Tuning a minibinder against a bacterial YCII-related protein

The target is a bacterial YCII-related domain-containing protein, or possibly a single domain of it.

Target sequence: MPYAITFVDGPGTDREMKSSLRQIHVDYVTRNAGRIIASGGLFPDDDDFPNGGLIILDVESRAEAVDYIENDPFFLHGIFGAYTIQRWKKFVFDHRRVVG

The binding site is a patch of helices and neighbouring loops, and the binder is a 93-residue miniprotein that meets it with its second and third helices.

Starting binder sequence: MKFKEYLNELGKFSLKEVIKLEKQLKKLAKIMASNDSFSDAQKQQAKRQAKNAAKIRKKVASGELKNPDKLLMLIESFKLGAEVLKKKVKKKQ

Modelled complex:
Amino acid sequence: MPYAITFVDGPGTDREMKSSLRQIHVDYVTRNAGRIIASGGLFPDDDDFPNGGLIILDVESRAEAVDYIENDPFFLHGIFGAYTIQRWKKFVFDHRRVVG
Amino acid sequence: MKFKEYLNELGKFSLKEVIKLEKQLKKLAKIMASNDSFSDAQKQQAKRQAKNAAKIRKKVASGELKNPDKLLMLIESFKLGAEVLKKKVKKKQ
């Protein structure tokens, strides 16, 4: 059963630092794409610079979800220090109702 | 070189590198913490980064973390992180 992970960057995040680490973060996500149902950046309503992320991760345990998010380069390099993890069940996906 | 010998040598190299990177990151975090030119967010990021390097070093030392692709990626990541902090510290000197 998938896990939904949400994180928000710490207040006053250094955008130059986050931008410098962006490619390593992208590489990490890309390497793990086979386990990711959906992922994306979170944005404030009035800002084009992302301040967090949302991931729907296809793993079988909370421990696997913790391992994934705590090895994200943004976490390792302190861009965010907290996250939430909850079990997630697909109901509507890609504009379609999923049966089961 | 036999595959078993390769894995053993990669483990020794990885631990040595993570120990070095942990020391660098801790030193940089201390320098930033004592310099009011850095924001609280910058100080906290450096502190979390050093703490996470220490956690990784412990996992490598215990054998909990030994996957070669993971180790190499982590080491490259921490090398880049240390270089970014070094540049910021140099700018403020």

On the target, Asp14 and Glu16 supply negative charge, while Met17, Leu21, Ile24 and Tyr28 offer nonpolar surface. Another stretch presents Leu76 and His77, followed by Gly78 in a loop. All structures and binding outcomes here are computed predictions, and none comes from an assay. Each mutant is built from and compared with the running best, which at first is the starting design.

1. True or false: the I56K and F78N mutant binds less tightly than the running best? True, it is predicted to bind less tightly. The binder's Ile56, on helix 2, and Phe78, on helix 3, both rest against target Leu76, and Phe78 also meets target His77. The mutant has no reliable modelled pose, so its new contacts are unknown. Polar side chains probably cover a leucine poorly, though either mutation could be responsible.

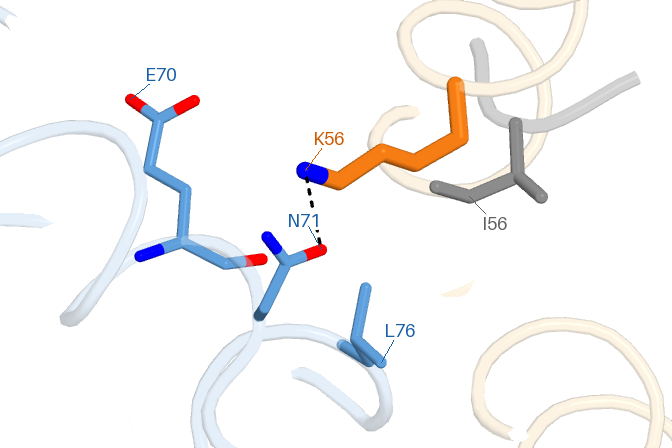
I56K beside target Glu70, Asn71 and Leu76, with the old side chain in gray, the new one in orange and the target's residues in blue. Only one of the repeated predictions is pictured each time, with dashes for its possible hydrogen bonds; a bond that most other predictions lack is treated as absent in the text.

2. Hypothetically, would K88D make this binder worse or better? Much worse, the prediction says. Binder Lys88, on helix 3, forms salt bridges with target Asp14 and Glu16. The mutant cannot be placed with confidence, but the likely trouble is that aspartate turns attraction to this acidic patch into repulsion.

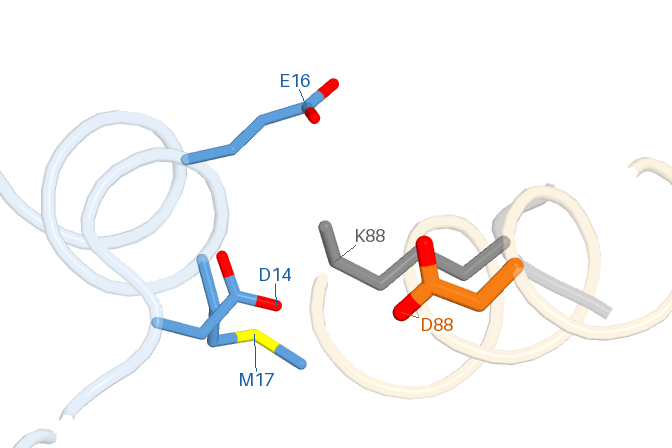
K88D with target Asp14, Glu16 and Met17.

3. Is Q49R harmful or helpful? Harmful, as modelled. Gln49, on the binder's helix 2, lies against target His77 and hydrogen-bonds to it. No dependable pose emerges with arginine, whose extra length or positive charge may fit poorly beside the histidine ring.

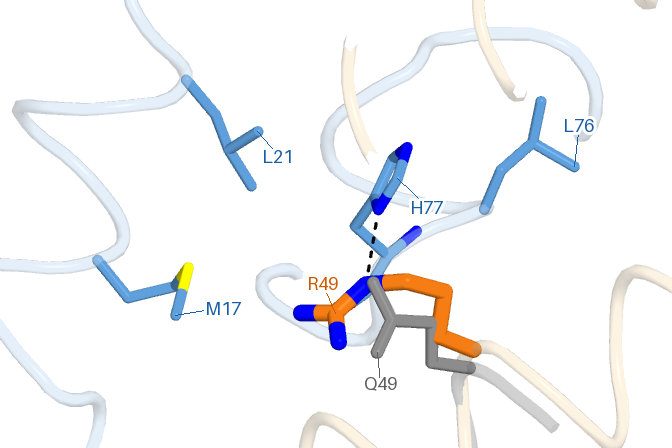
Q49R with target Met17, Leu21, Leu76 and His77.

4. For the Q49L and N52Y mutant, which way does binding move, if at all? Downward: predicted binding deteriorates sharply. On helix 2, binder Gln49 hydrogen-bonds to target His77, and binder Asn52 to the backbone of target Phe75 and Leu76. A leucine side chain cannot make such bonds, and tyrosine is far bulkier than asparagine. Either could matter, and the mutant's placement is too uncertain to say more.

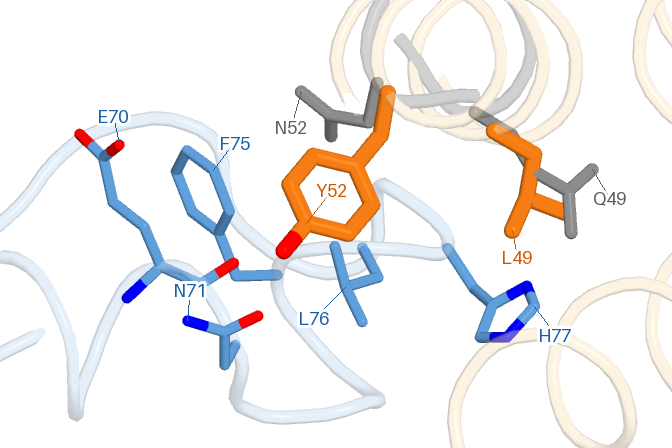
Q49L and N52Y laid onto the earlier design's pose, near target Phe75, Leu76 and His77.

5. In which direction do Q45E and R48E push binding? Downward, in the prediction. The binder's Gln45 and Arg48, both on helix 2, sit against target Gly78, and the arginine hydrogen-bonds to its backbone. The new contacts are unresolved. Glutamate cannot donate a hydrogen bond as arginine does, and added negative charge may be unwelcome at a site with acidic residues of its own.

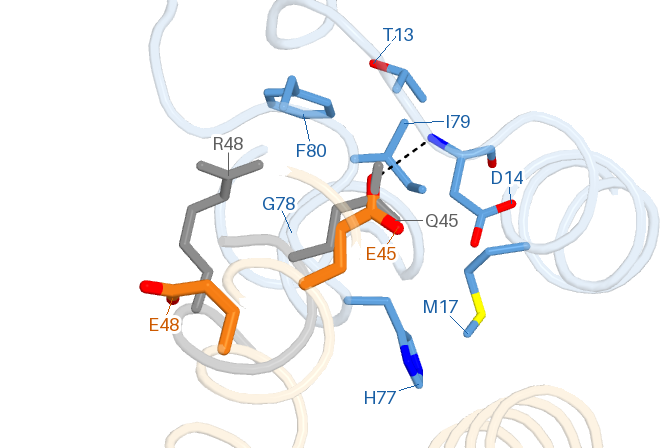
Q45E and R48E with target Asp14, Met17, His77 and Gly78.

6. True or false: F78L loosens binding relative to the running best? True, and the predicted loss is large. Binder Phe78 lays its ring against target Leu76 and His77, whereas the leucine version finds no convincing pose. Since leucine is also hydrophobic, this single mutation suggests that the size or flat face of the ring matters.

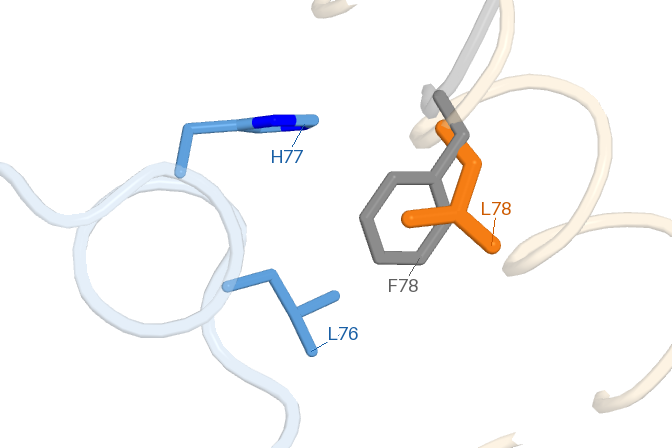
F78L with target Leu76 and His77.

7. Would R48S together with K88L make the binder worse or better? Worse, by the computed result. Serine is probably too short to reach target Gly78 as binder Arg48 does, and leucine cannot replace the salt bridges from binder Lys88 to target Asp14 and Glu16. There is no trustworthy pose to check this against, and the two effects cannot be separated.

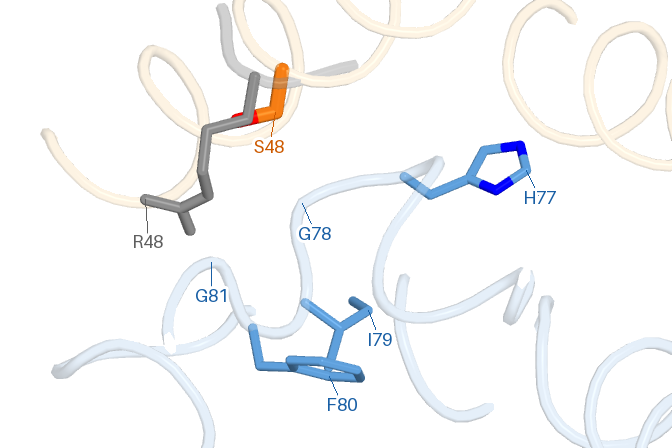
R48S with target His77, Gly78 and Gly81.

8. Is the pairing of A41L and M73P harmful or helpful? Harmful to predicted binding, apparently. Binder Ala41, on helix 2, nestles against the target loop at Gly12, while binder Met73, on helix 3, touches target Tyr28 and Arg31. How the mutant sits is unclear. Leucine might crowd the loop, and proline, which lacks a backbone amide hydrogen, might disturb the helix.

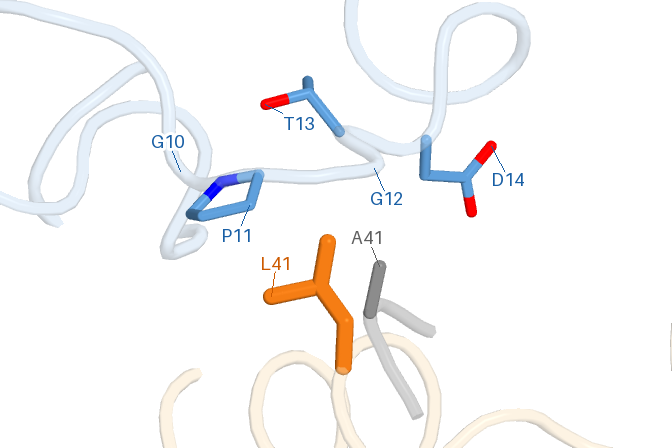
A41L with target Pro11, Gly12 and Thr13.

9. Which way, if any, does binding shift with Q49Y? Downward: it is expected to weaken. The binder's glutamine fits against target His77 with a hydrogen bond, but tyrosine yields no clear bound arrangement. Taken with the arginine result, this hints that position 49 has little room for a large side chain.

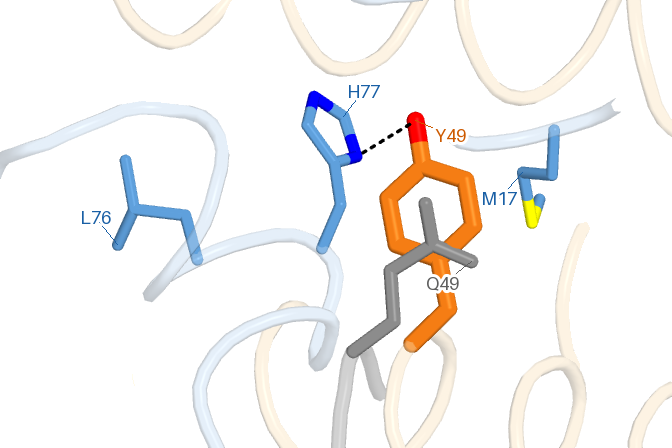
Q49Y with target Met17, Leu76 and His77.

10. In which direction do S77P and L85D push binding? Steeply downward, as computed. On helix 3, binder Ser77 hydrogen-bonds to target His77 through both side chain and backbone, and binder Leu85 leans on target Met17. Proline removes the hydroxyl and may kink the helix, while aspartate brings charge to a nonpolar contact. Both explanations are inferences, as the mutant has no credible pose.

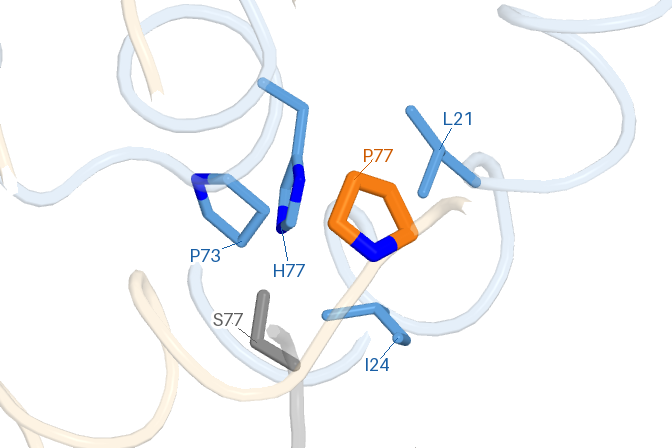
S77P laid onto the earlier design's pose, near target Leu21, Ile24, Pro73 and His77.

11. True or false: the R48K and Q49T mutant binds less tightly than the running best? False; it is predicted to bind far more tightly, and it replaces the starting design as the running best. Binder Lys48 stays against target Gly78 without arginine's backbone hydrogen bond, and binder Thr49 keeps both the packing and the hydrogen bond with target His77. Elsewhere, binder Met73 gains contact with target Asp27, and binder Asn52 loses its packing against target Phe75. A compact polar residue may suit position 49, but the contacts do not explain so large a gain, and neither mutation is tested alone.

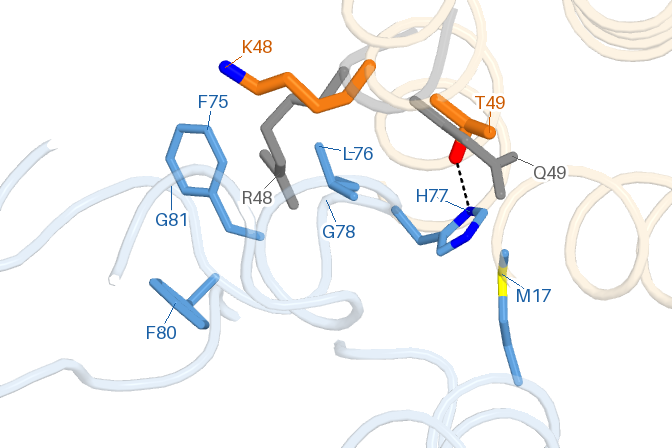
R48K and Q49T with target Phe75, Leu76, His77 and Gly78.

12. Hypothetically, would L80I make binding worse or better? Better, according to the prediction, so it is carried forward. On helix 3, binder Leu80 touches target Leu21 and Ile24, while isoleucine meets Ser20 and Leu21. Its branch lies closer to the backbone, which may fit this target helix more snugly. The gain comes even though binder Gln42 lets go of target Asp14 and binder Thr49 loses its hydrogen bond to target His77.

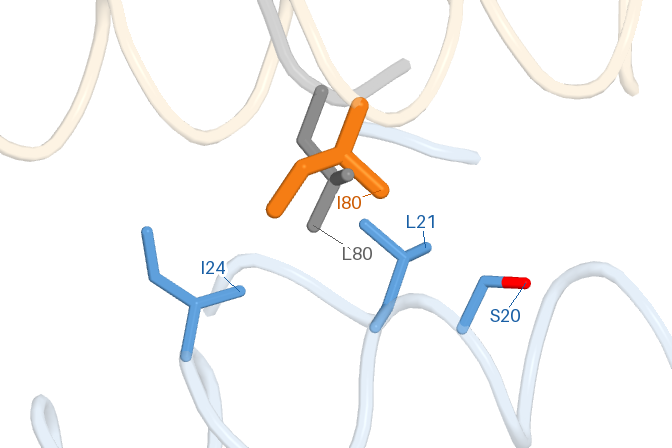
L80I with target Ser20, Leu21 and Ile24.

13. Is N52V plus M73Q harmful or helpful? Very harmful, the modelling indicates. Binder Val52 still touches target Leu76 but lacks asparagine's hydrogen bond to its backbone. Binder Met73 spreads over target Ile24, Asp27, Tyr28 and Arg31, whereas glutamine packs against only Ile24 and Tyr28, adding hydrogen bonds to Arg31 and the Ile24 backbone. The binder's Lys48 and Thr49 also gain hydrogen bonds, while its Ser77 loses the backbone bond to target His77. The new polar contacts seem not to repay what is lost, though the blame cannot be assigned to one mutation.

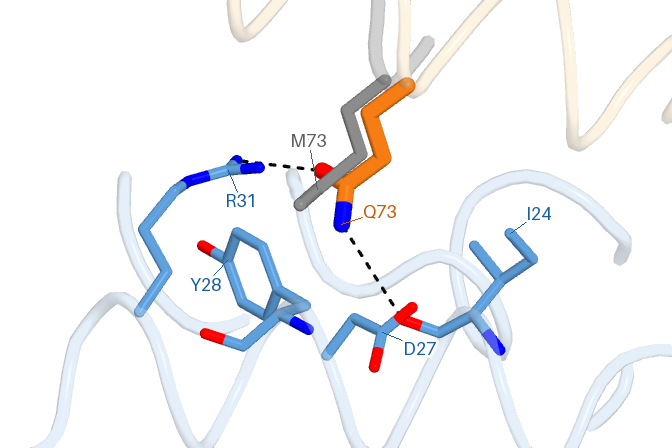
M73Q with target Ile24, Asp27, Tyr28 and Arg31.

14. For the L74H and K91R mutant, what is the direction of any change? Upward: predicted binding improves, and both mutations join the running best. On helix 3, binder Leu74 only grazes target Leu76, and binder Lys91 has no lasting partner. His74 now rests against target Asn71 and hydrogen-bonds to it, while Arg91 forms a salt bridge with target Glu16. Binder Phe78 also regains contact with target Leu76. Giving underused positions matching partners plausibly helps, although each mutation's share is unknown.

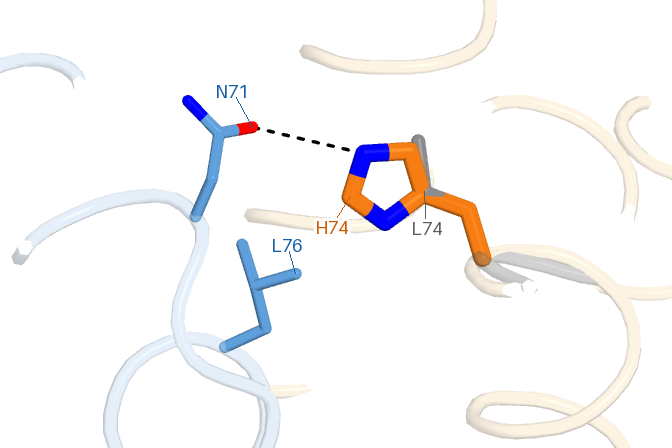
L74H with target Asn71 and Leu76.

15. In which direction does K70A push binding? Nowhere; predicted binding stays about the same, and the running best keeps its lysine. Binder Lys70, on helix 3, pairs with target Asp67 in the starting design but by now makes no persistent contact. Alanine makes none either, which probably explains the indifference.

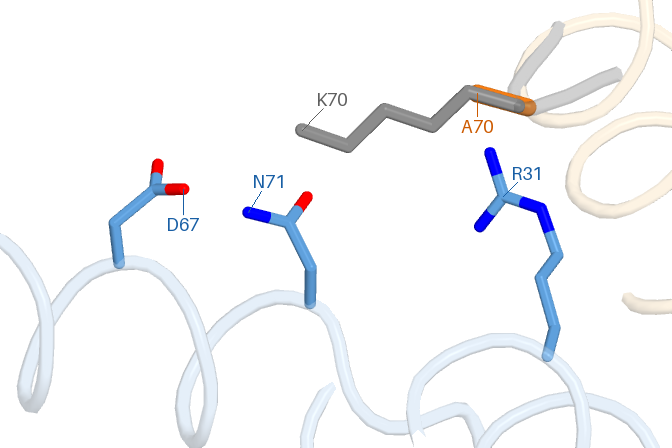
K70A with target Arg31, Asp67 and Asn71.

16. True or false: K70F with L85K binds less tightly than the running best? True, by a wide predicted margin. Binder Lys70 has no stable contact to lose, whereas binder Leu85 covers target Met17. Charge at position 85 is a reasonable suspect, since the mutant containing L85D also falls steeply. Still, neither mutant isolates that position, and without a reliable pose, the bulky phenylalanine cannot be ruled out.

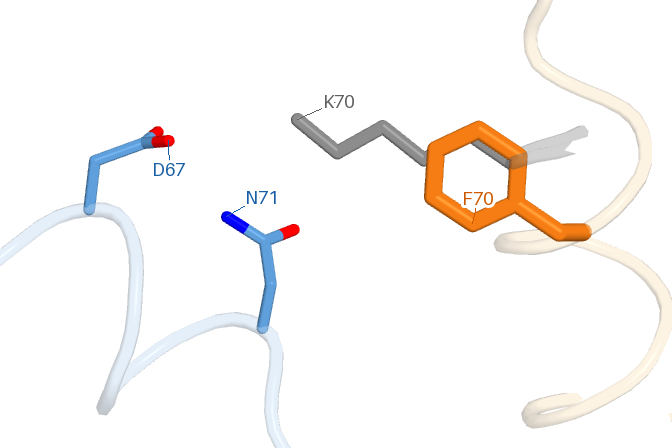
K70F laid onto the earlier design's pose, near target Asp67 and Asn71.

17. Is M73R harmful or helpful? Harmful, going by the prediction. Binder Met73 lies across target Ile24, Asp27, Tyr28 and Arg31. Arginine keeps only the Arg31 contact and brings like charges close together, so lost packing and repulsion probably both contribute.

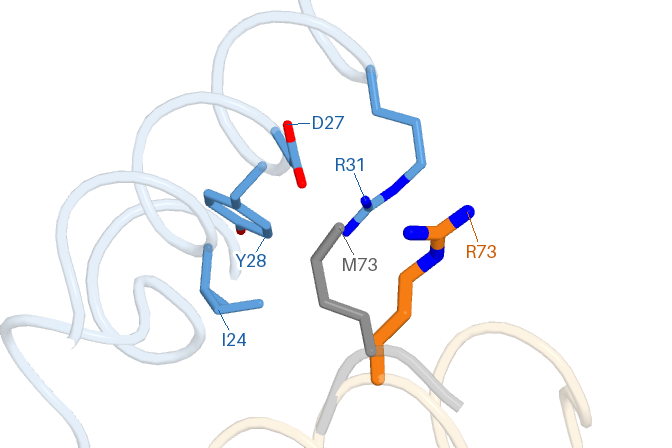
M73R with target Ile24, Asp27, Tyr28 and Arg31.

The overall best is mutant 14, which carries R48K, Q49T, L74H, L80I and K91R. It is predicted to bind far better than the starting design, and its interface is modelled with confidence.

Final binder sequence: MKFKEYLNELGKFSLKEVIKLEKQLKKLAKIMASNDSFSDAQKQQAKKTAKNAAKIRKKVASGELKNPDKLLMHIESFKIGAEVLKKKVKRKQ

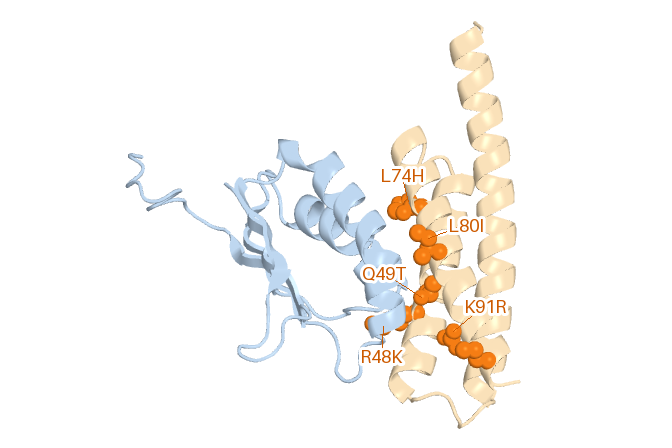
The whole final complex, with the target in pale blue, the binder in pale orange and the side chains that differ from the start as orange spheres.

So what does this target want? Around its Leu76, His77 and Gly78, the predictions favor a binder with an aromatic ring at position 78 and compact hydrogen-bonding residues: Thr49, Asn52 and Ser77. In the final model, Thr49 bonds to the backbone of target His77. A long, positive side chain appears to suit binder position 48, although the support for lysine is shared with Thr49.

Along the rest of helix 3, the predictions favor nonpolar packing, with Met73 across target Ile24 and Tyr28, Ile80 on target Ser20, Leu21 and Ile24, and Val84 and Leu85 on target Met17. They also favor positive charge facing target Asp14 and Glu16, most clearly from binder Lys88. The binder's Arg91 and His74 help as a pair, reaching target Glu16 and Asn71 respectively, while position 70 tolerates alanine.

The clearest things to avoid in the binder, on these predictions, are negative charge at 88, leucine in place of the ring at 78, large side chains at 49 and arginine at 73. Paired mutations also caution, less directly, against charge at 56 or 85, acidic residues at 45 and 48, replacing Asn52, and proline within helix 3.